Engineer: The target is a bacterial DUF488 domain-containing protein: MSREARIRVARIYDDVEPDDGQRVLVDRIWPRGIRKDDPRVGIWCKGVAPSTELRQWYHHQPERFDEFAARYEAELSGSAALAELHTLAQGGVVTLVTATREVAGSHVAVLANLLKAR

The starting antibody Fv, with its heavy chain (HC) and light chain (LC) each numbered sequentially, is: VH: QVQLQQSGPRLVRPSQTLSLTCAISGDSVSNTRASWSWIRQSPSRGLEWLGRTFFINGWQNDYAVSVKSRITVNPDTSRNQFTLQLNSVTPEDTALYYCARGPGDDDPSDLALDYWGQGTLVTVSS VL: QSALTQPASVSGSPGQSITISCTGTSSDDDLVNEFSWYQQHPDKAPKVLLYETILRPSGVSSRFSGSKSGNTASLTISGLQAEDQADYHCSSRLFNGELVFGGGTKLTVL

Here is the predicted structure of the unmutated complex.
């Protein structure tokens, strides 16, 4: 059995760490300045990203984070892409990767909590 | 109210270097949430994106494959501007040249050039 | 040859809706598959109408709307007005970092 899901978070522009395990890019839009074959990406799982409308509504407004998280979790209900992430996390360390500058106030924080809670 | 003001020569001889400058007001060239592009337009080829400069953990560039061997786009933080150099020009480089601001990091507007300079018609001829 | 194909021209009458298409000639692996649209009046720089396929910047009329299906993006202009007569350009990004533009569409309001 895997012990417990180990979920790390990283920004795509930072160096890869030895303990990252499987890296998964979780943005809808491919990061600027990153080549298609860049090893920092790992797997691109754009299907778990928030809808364009939800992302625009949130747009770096941290006071909206609780409502953003609730709406994003609702979008993820029944998601095959989220189920894939759960499977990866059961197999070892997963690092959720994003271009977003403020990782702690982003969709990545919501995903990390969902994967840890199982 | 971001404004982009272009300057540079309007006539360049073949084999010389085309050099244009785009001065920025209302924003900073080092704004990490922006990128700074050059685009040209001709009747035969329409709009062509040439390249950009942007700051993500250091200065970076993206260039169109068609001009990659001849182009340089540089920021100038002390003057709050950015420049285009296009080497070894031919008459096929005759076009209306624009500078434009685009999205930087944080990703959501990667495809939008939201502020454009006024345009500079550059003619390459003997 | 542009990676994005647009019709050369379209026309419509005041009050009608028209749609301009923009089709990628590359697979999804070559395009990031999000689209922008620009309006360009004669002797003016392009002005962004839509980004990320469907989003309008502040100050752009809700008569302009966007959609996509597969590699084809669409710009729809409802309630067509005389001032809508202009050139319209679609744009997208390649994975190698290049921005690409369609060949442009001339809209004539009759």
């Amino acid at each position: 059995m895997s012990r417990e899901a180990r979920i790390r978070v990283a920004r795509i522009y930072d160096d890869v760490e030895p303990d990252d395990g499987q890296r998964v890019l979780v943005d809808r839009i491919w990061p600027r300045g990153i080549r298609k074959d860049d090893p920092r990406v790992g797997i691109w799982c754009k299907g778990v990203a928030p809808s364009t409308e939800l992302r625009q509504w949130y747009h770096h407004q941290p006071e909206r984070f609780d409502e953003f998280a609730a709406r994003y979790e609702a979008e993820l209900s029944g998601s095959a892409a989220l189920a894939e992430l759960h499977t990866l996390a059961q197999g070892g360390v997963v690092t959720l990767v994003t271009a977003t500058r403020e990782v702690a106030g982003s969709h990545v924080a919501v995903l990390a909590n969902l994967l840890k809670a199982r | 109210q971001v404004q982009l003001q272009q300057s540079g020569p309007r006539l360049v001889r073949p084999s010389q270097t085309l050099s244009l400058t785009c001065a920025i007001s209302g924003d900073s060239v080092s704004n990490t949430r922006a990128s700074w592009s050059w685009i040209r337009q001709s009747p035969s080829r329409g709009l062509e994106w040439l390249g950009r400069t942007f700051f993500i953990n250091g200065w970076q560039n993206d260039y169109a494959v068609s001009v990659k061997s001849r182009i340089t786009v540089n920021p100038d933080t002390s003057r709050n501007q950015f420049t285009l150099q296009l080497n070894s020009v031919t008459p096929e480089d005759t076009a209306l040249y624009y500078c434009a601001r685009g999205p930087g990091d944080d990703d959501p507007s990667d495809l939008a050039l939201d502020y454009w300079g006024q345009g500079t018609l550059v003619t390459v001829s003997s | 040859q542009s990676a994005l194909t647009q019709p050369a021209s379209v026309s419509g009458s005041p009050g009608q809706s028209i749609t301009i298409s923009c089709t990628g000639t590359s697979s999804d692996d070559d395009l990031v598959n999000e689209f922008s649209w620009y309006q360009q009046h004669p002797d003016k720089a392009p002005k962004v109408l839509l980004y990320e396929t469907i989003l309008r910047p502040s100050g752009v009329s809700s008569r302009f709307s966007g959609s996509k299906s597969g590699n084809t993006a669409s710009l729809t202009i409802s309630g067509l007005q005389a001032e809508d007569q202009a050139d319209y350009h679609c744009s997208s990004r390649l994975f190698n970092g290049e921005l690409v533009f369609g060949g442009g569409t001339k809209l004539t309001v009759l």

Analyst: Every structure and outcome here is a computed prediction, with no experimental confirmation.

Engineer: What does LC E34Y do in CDR-L1?

Analyst: Predicted affinity decreases. The glutamate rests against target I29, and the tyrosine keeps that contact while also reaching target R28. The contacts alone don't explain the decline, though giving up a negative charge near an arginine may contribute. The starting design remains the template, the best design so far.

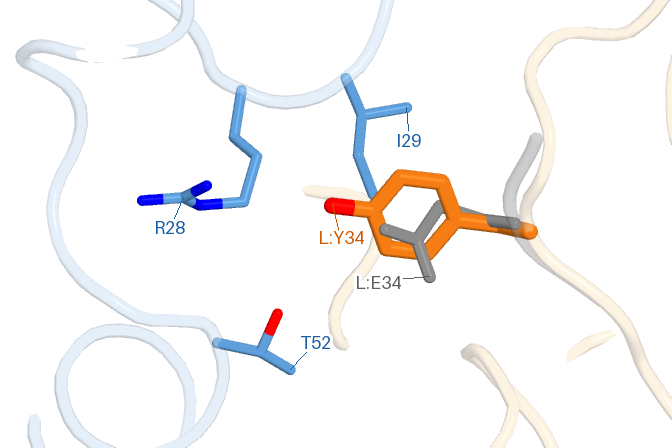
LC E34Y, with the old side chain in gray, the new one in orange, and target R28, I29 and T52 in blue. In every panel, a dashed line is a polar contact in that particular model; the discussion ignores those that don't recur across predictions.

Engineer: How about LC E52S, in CDR-L2?

Analyst: Predicted affinity falls sharply. The glutamate lies against target I29 and forms a salt bridge with target R55. Serine is short and neutral, so it cannot supply that charge pair. The mutant has no reliably modelled pose, however, leaving its contacts unknown.

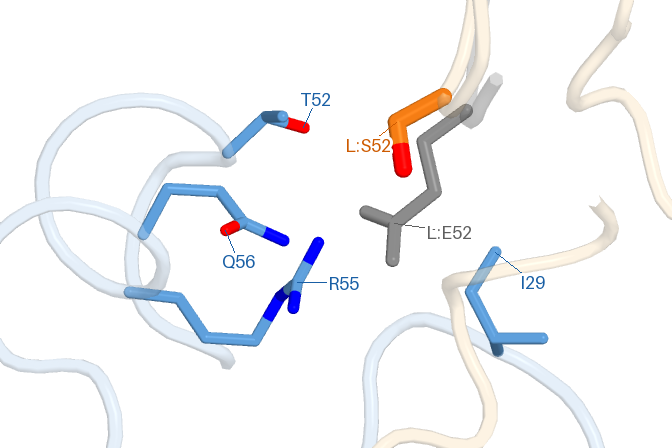
LC E52S beside target I29, T52, R55 and Q56.

Engineer: And LC E52D at the same position?

Analyst: It is predicted to weaken binding, though less than serine. Aspartate keeps the bridge to target R55, adds one to R28, and touches T52 in place of I29. Elsewhere, HC F54 loses target G33, and HC N57 loses its hydrogen bond to the target Y13 backbone. Charge alone seems insufficient, and glutamate's extra reach may let both chains sit better.

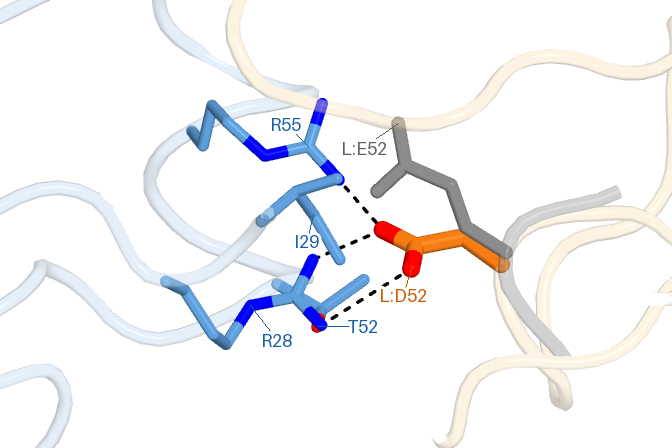
LC E52D among target R28, I29, T52 and R55.

Engineer: What comes of LC L55S, further along that loop?

Analyst: The mutation is computed to be unfavorable. Leucine covers the target's helical residues T52 and Q56, whereas serine only grazes T52. LC E34 gains a salt bridge to target R28, but the HC contacts with target G33 and the Y13 backbone disappear again. The helix probably suits a larger, nonpolar partner.

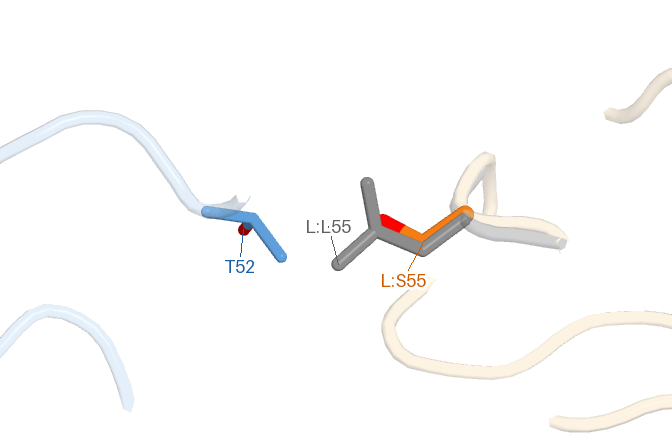
LC L55S near target T52, with the old binder overlaid on the new pose.

Engineer: Back in CDR-L1, what about LC D29V?

Analyst: Predicted affinity is essentially unchanged, so the template stays. The aspartate's backbone hydrogen-bonds to target K36, while valine makes no lasting contact. LC E34 and LC E52 both gain salt bridges to target R28, which may offset the loss.

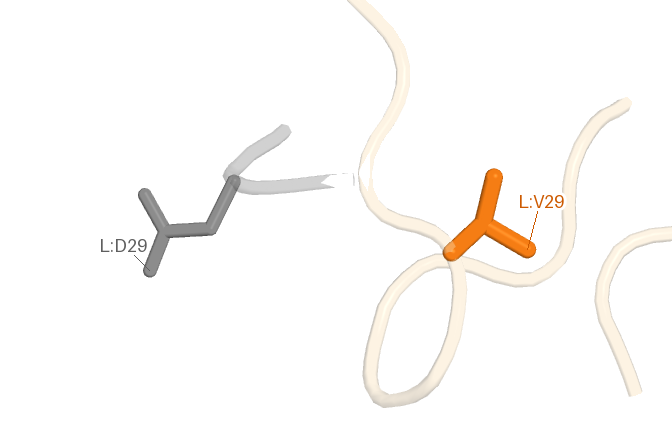
LC D29V, with the old binder overlaid on the new pose and no target residue near enough to show.

Engineer: How does LC F95P fare in CDR-L3?

Analyst: It is predicted to weaken binding greatly. Phenylalanine nestles against target W30, K36 and W44, and with proline the complex cannot be placed with confidence. Proline offers less nonpolar surface and restricts the backbone, either of which could spoil the fit against the tryptophans.

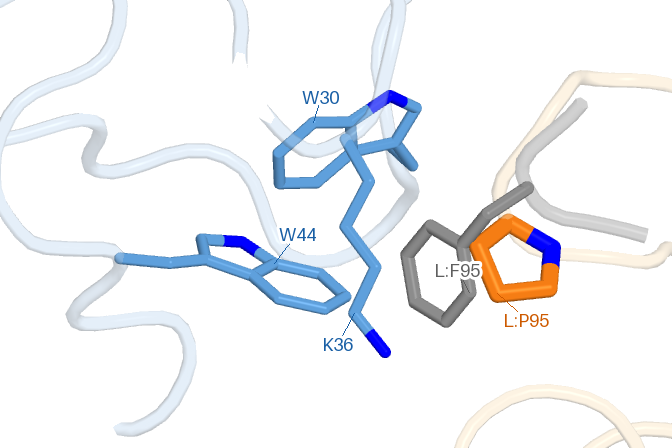
LC F95P beside target W30, K36 and W44.

Engineer: What happens with HC G104E, in CDR-H3?

Analyst: Predicted affinity rises, and this becomes the template. Glycine's backbone hydrogen bond to target R32 gives way to a salt bridge from glutamate to target R101. HC R33 now leans on R101 and loses its hydrogen bond to target H60, while HC D106 gains a bridge to target R55. The new acid plausibly eases the repulsion between HC R33 and target R101.

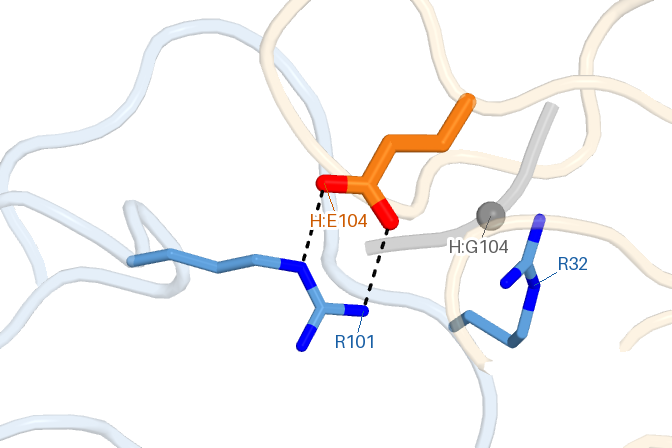
HC G104E with target R32 and R101.

Engineer: On that template, what does HC P108Y do in the same loop?

Analyst: It is computed to be neutral and is not kept. Proline fits against target Y13, R32 and A99, with a hydrogen bond between its backbone and that of R32. Tyrosine instead meets target I29 and R55, while HC D110 loses its bridge to R32 and HC L111 leaves I29. The new contacts appear roughly to compensate for the old.

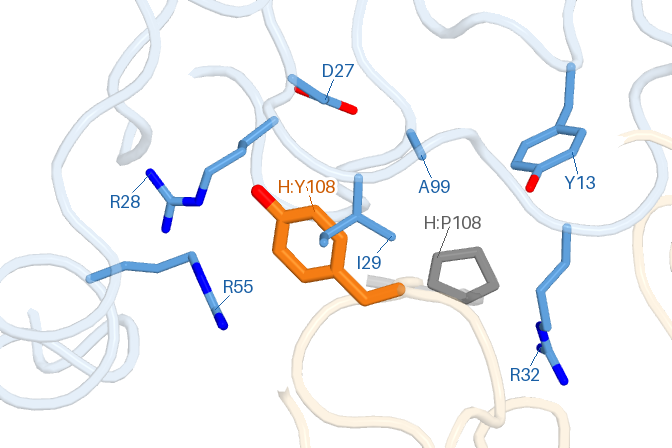
HC P108Y among target Y13, I29, R32, R55 and A99.

Engineer: What about LC L55E?

Analyst: Predicted affinity falls. Glutamate keeps leucine's contact with target T52 but not Q56. New hydrogen bonds appear, including one from LC Y51 to Q56, yet HC E104 loses its bridge to target R101. Together with the serine result, this suggests that polar side chains replace leucine poorly here.

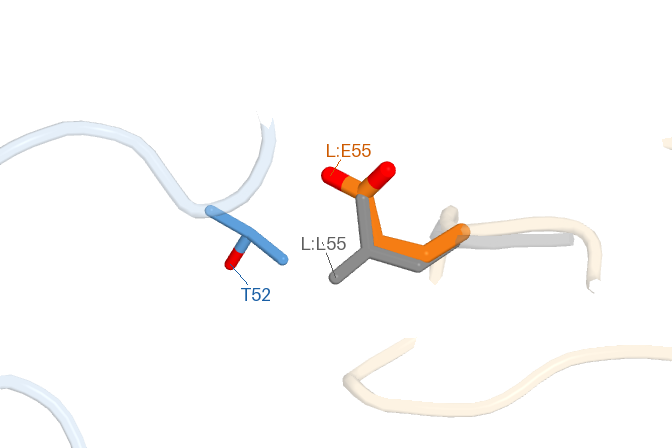
LC L55E near target T52, with the old binder overlaid on the new pose.

Engineer: And HC E104W?

Analyst: That step is computed to be unfavorable. Tryptophan lies against target R32 and gives up the salt bridge to target R101. HC D106 pairs with R101 instead, but loses its links to target R55 and H59. An acid at 104 may leave D106 free to engage those residues.

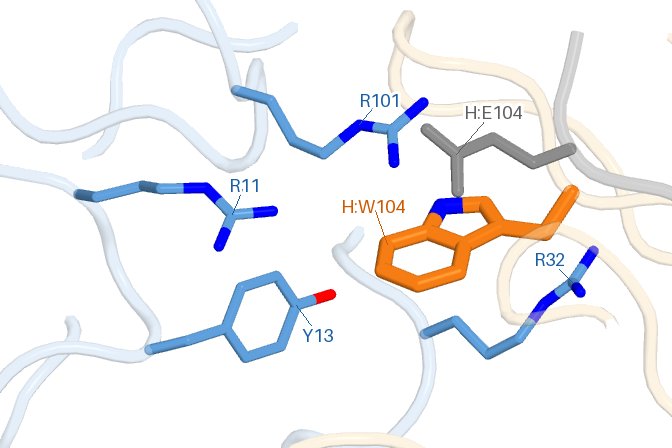
HC E104W with target R11, Y13, R32 and R101.

Engineer: What is the result of LC F95I?

Analyst: It is predicted to strengthen binding and joins HC G104E in the template. Isoleucine touches the same target residues as phenylalanine, W30, K36 and W44, and LC V32 gains contact with target I29. A compact, branched hydrophobic side chain may let the neighboring loop settle closer, without proline's backbone restriction.

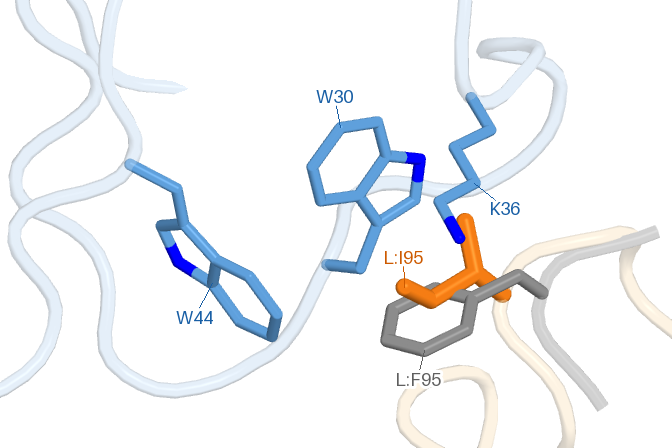
LC F95I beside target W30, K36 and W44.

Engineer: With both in place, how does HC P108F do?

Analyst: Predicted affinity decreases. Proline's contacts with target Y13, R32 and A99 vanish, along with its backbone hydrogen bond, and phenylalanine only brushes target I29. Unlike tyrosine on the earlier template, it apparently finds little to make up for them.

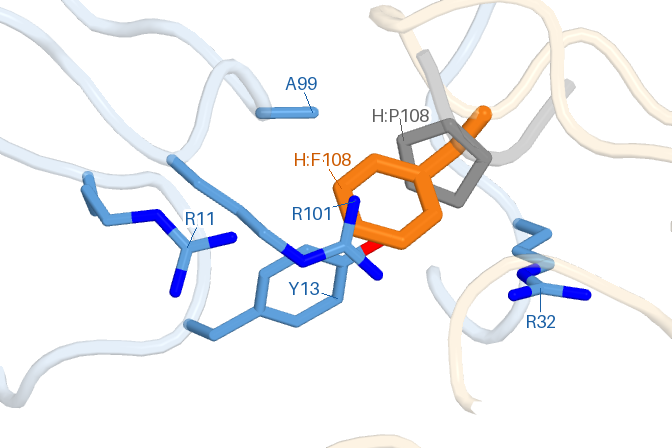
HC P108F among target R11, Y13, R32, A99 and R101.

Engineer: What about LC V32G, in CDR-L1?

Analyst: The mutation is computed to be strongly unfavorable. Valine sits against target I29, while glycine has no stable contact. Removing the side chain probably costs hydrophobic packing and may also loosen the loop.

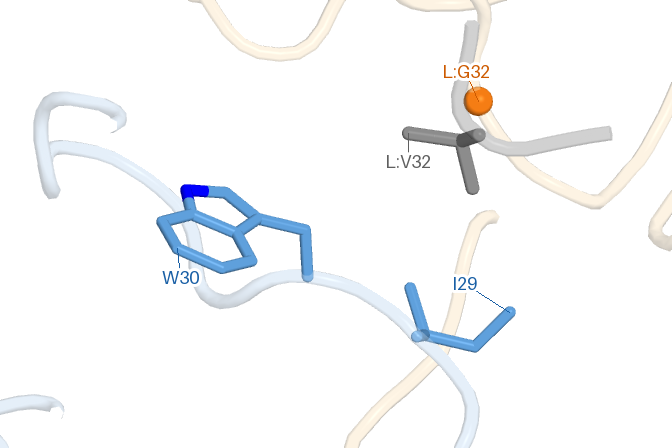
LC V32G near target I29 and W30.

Engineer: And LC E34P, two residues along?

Analyst: Predicted affinity falls steeply. Proline touches target I29, as glutamate does, and LC N33 gains a hydrogen bond to the target W30 backbone. However, LC V32 comes away from I29, which suggests that proline reshapes the loop as well as removing its charge at this position.

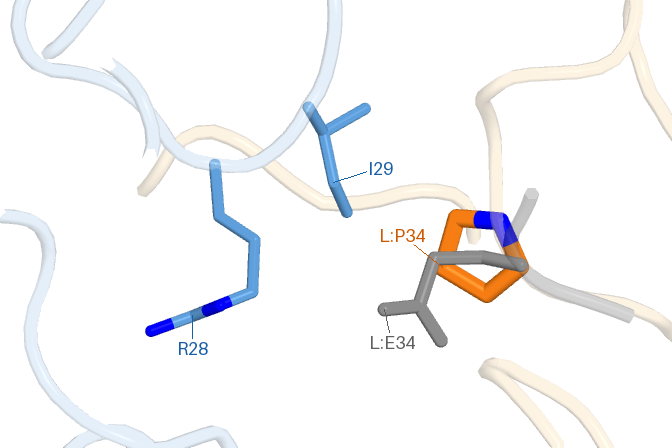
LC E34P beside target R28 and I29.

Engineer: What does the reversion HC E104G give?

Analyst: A large decrease in predicted affinity. Glycine recovers its backbone hydrogen bond to target R32, but the salt bridge to target R101 is gone. HC T32 also loses its backbone bond to R101, HC D107 its bond to target T100, and HC P108 its contact with target A99. The glutamate seems to help seat this whole region.

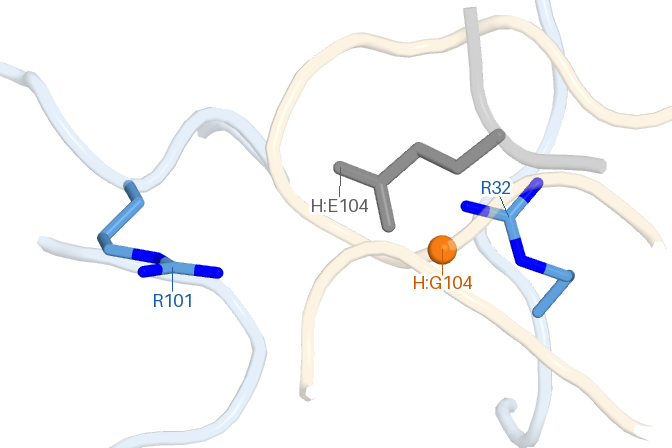
HC E104G with target R32 and R101.

Engineer: How does LC E34L turn out?

Analyst: It is predicted to weaken binding substantially. Leucine preserves the contact with target I29, but LC I54 loses target T52 and E53, and LC L55 loses T52. Tyrosine, proline and leucine all reach I29 and all do worse, so glutamate probably contributes something more, perhaps its charge near target R28.

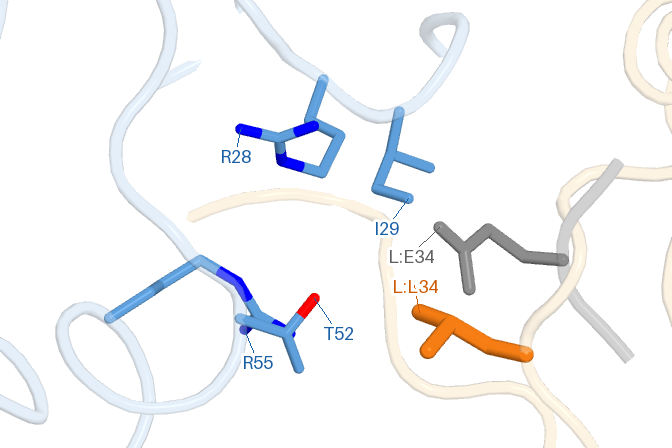
LC E34L among target R28, I29, T52 and R55.

Engineer: What happens with HC D110W, in CDR-H3?

Analyst: Predicted affinity falls. Aspartate lies against target R32 and forms a salt bridge with it, whereas tryptophan holds no consistent contact. HC D106 picks up bridges to target R11 and R32, but HC P108 leaves target A99. The D110 bridge also disappears in the neutral HC P108Y step, so tryptophan's bulk may share the blame.

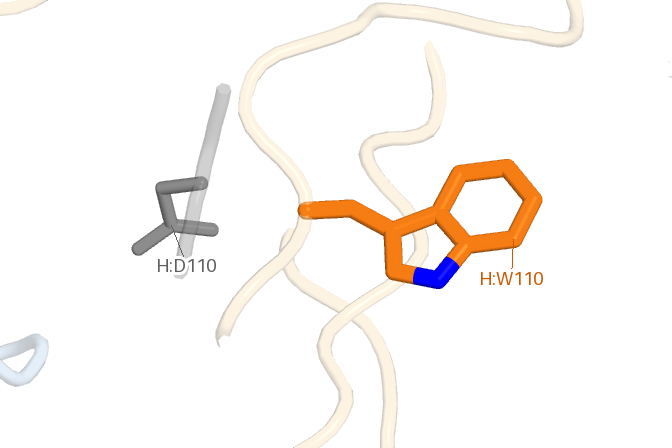
HC D110W, with the old binder overlaid on the new pose and no target residue near enough to show.

Engineer: Which design is best overall?

Analyst: HC G104E + LC F95I, with a confidently modelled interface and predicted affinity far above the start: VH: QVQLQQSGPRLVRPSQTLSLTCAISGDSVSNTRASWSWIRQSPSRGLEWLGRTFFINGWQNDYAVSVKSRITVNPDTSRNQFTLQLNSVTPEDTALYYCARGPEDDDPSDLALDYWGQGTLVTVSS VL: QSALTQPASVSGSPGQSITISCTGTSSDDDLVNEFSWYQQHPDKAPKVLLYETILRPSGVSSRFSGSKSGNTASLTISGLQAEDQADYHCSSRLINGELVFGGGTKLTVL

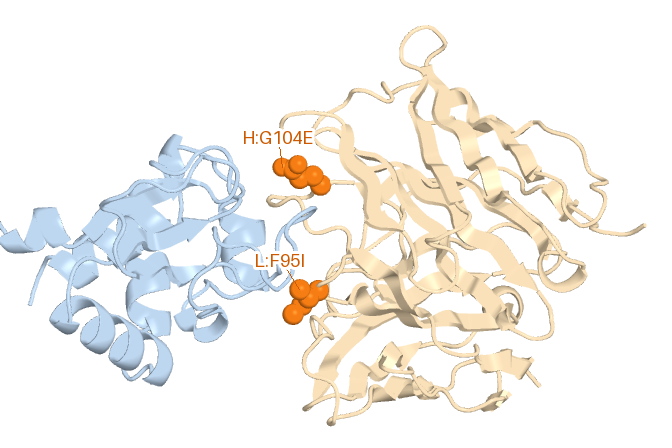
The final complex, with the target in pale blue, the binder in pale orange, and HC G104E + LC F95I as orange spheres.

Engineer: So what does this target want from a binder?

Analyst: The predictions favor acids facing its arginines: glutamate at HC 104 for target R101, glutamate rather than aspartate at LC 52 for target R55, and aspartate at HC 110 for target R32. They also favor keeping glutamate at LC 34, beside target R28 and I29.

Around those charges, they prefer moderately sized nonpolar side chains: LC I95 against target W30, K36 and W44, LC V32 against target I29, and LC L55 against target T52 and Q56. HC P108 suits target Y13, R32 and A99, although tyrosine there is tolerated, as is valine at LC 29.

They argue against proline at LC 34 or 95, glycine at LC 32, polar replacements for LC L55, phenylalanine at HC 108, and trading the key acids for uncharged side chains, even ones that still touch the target.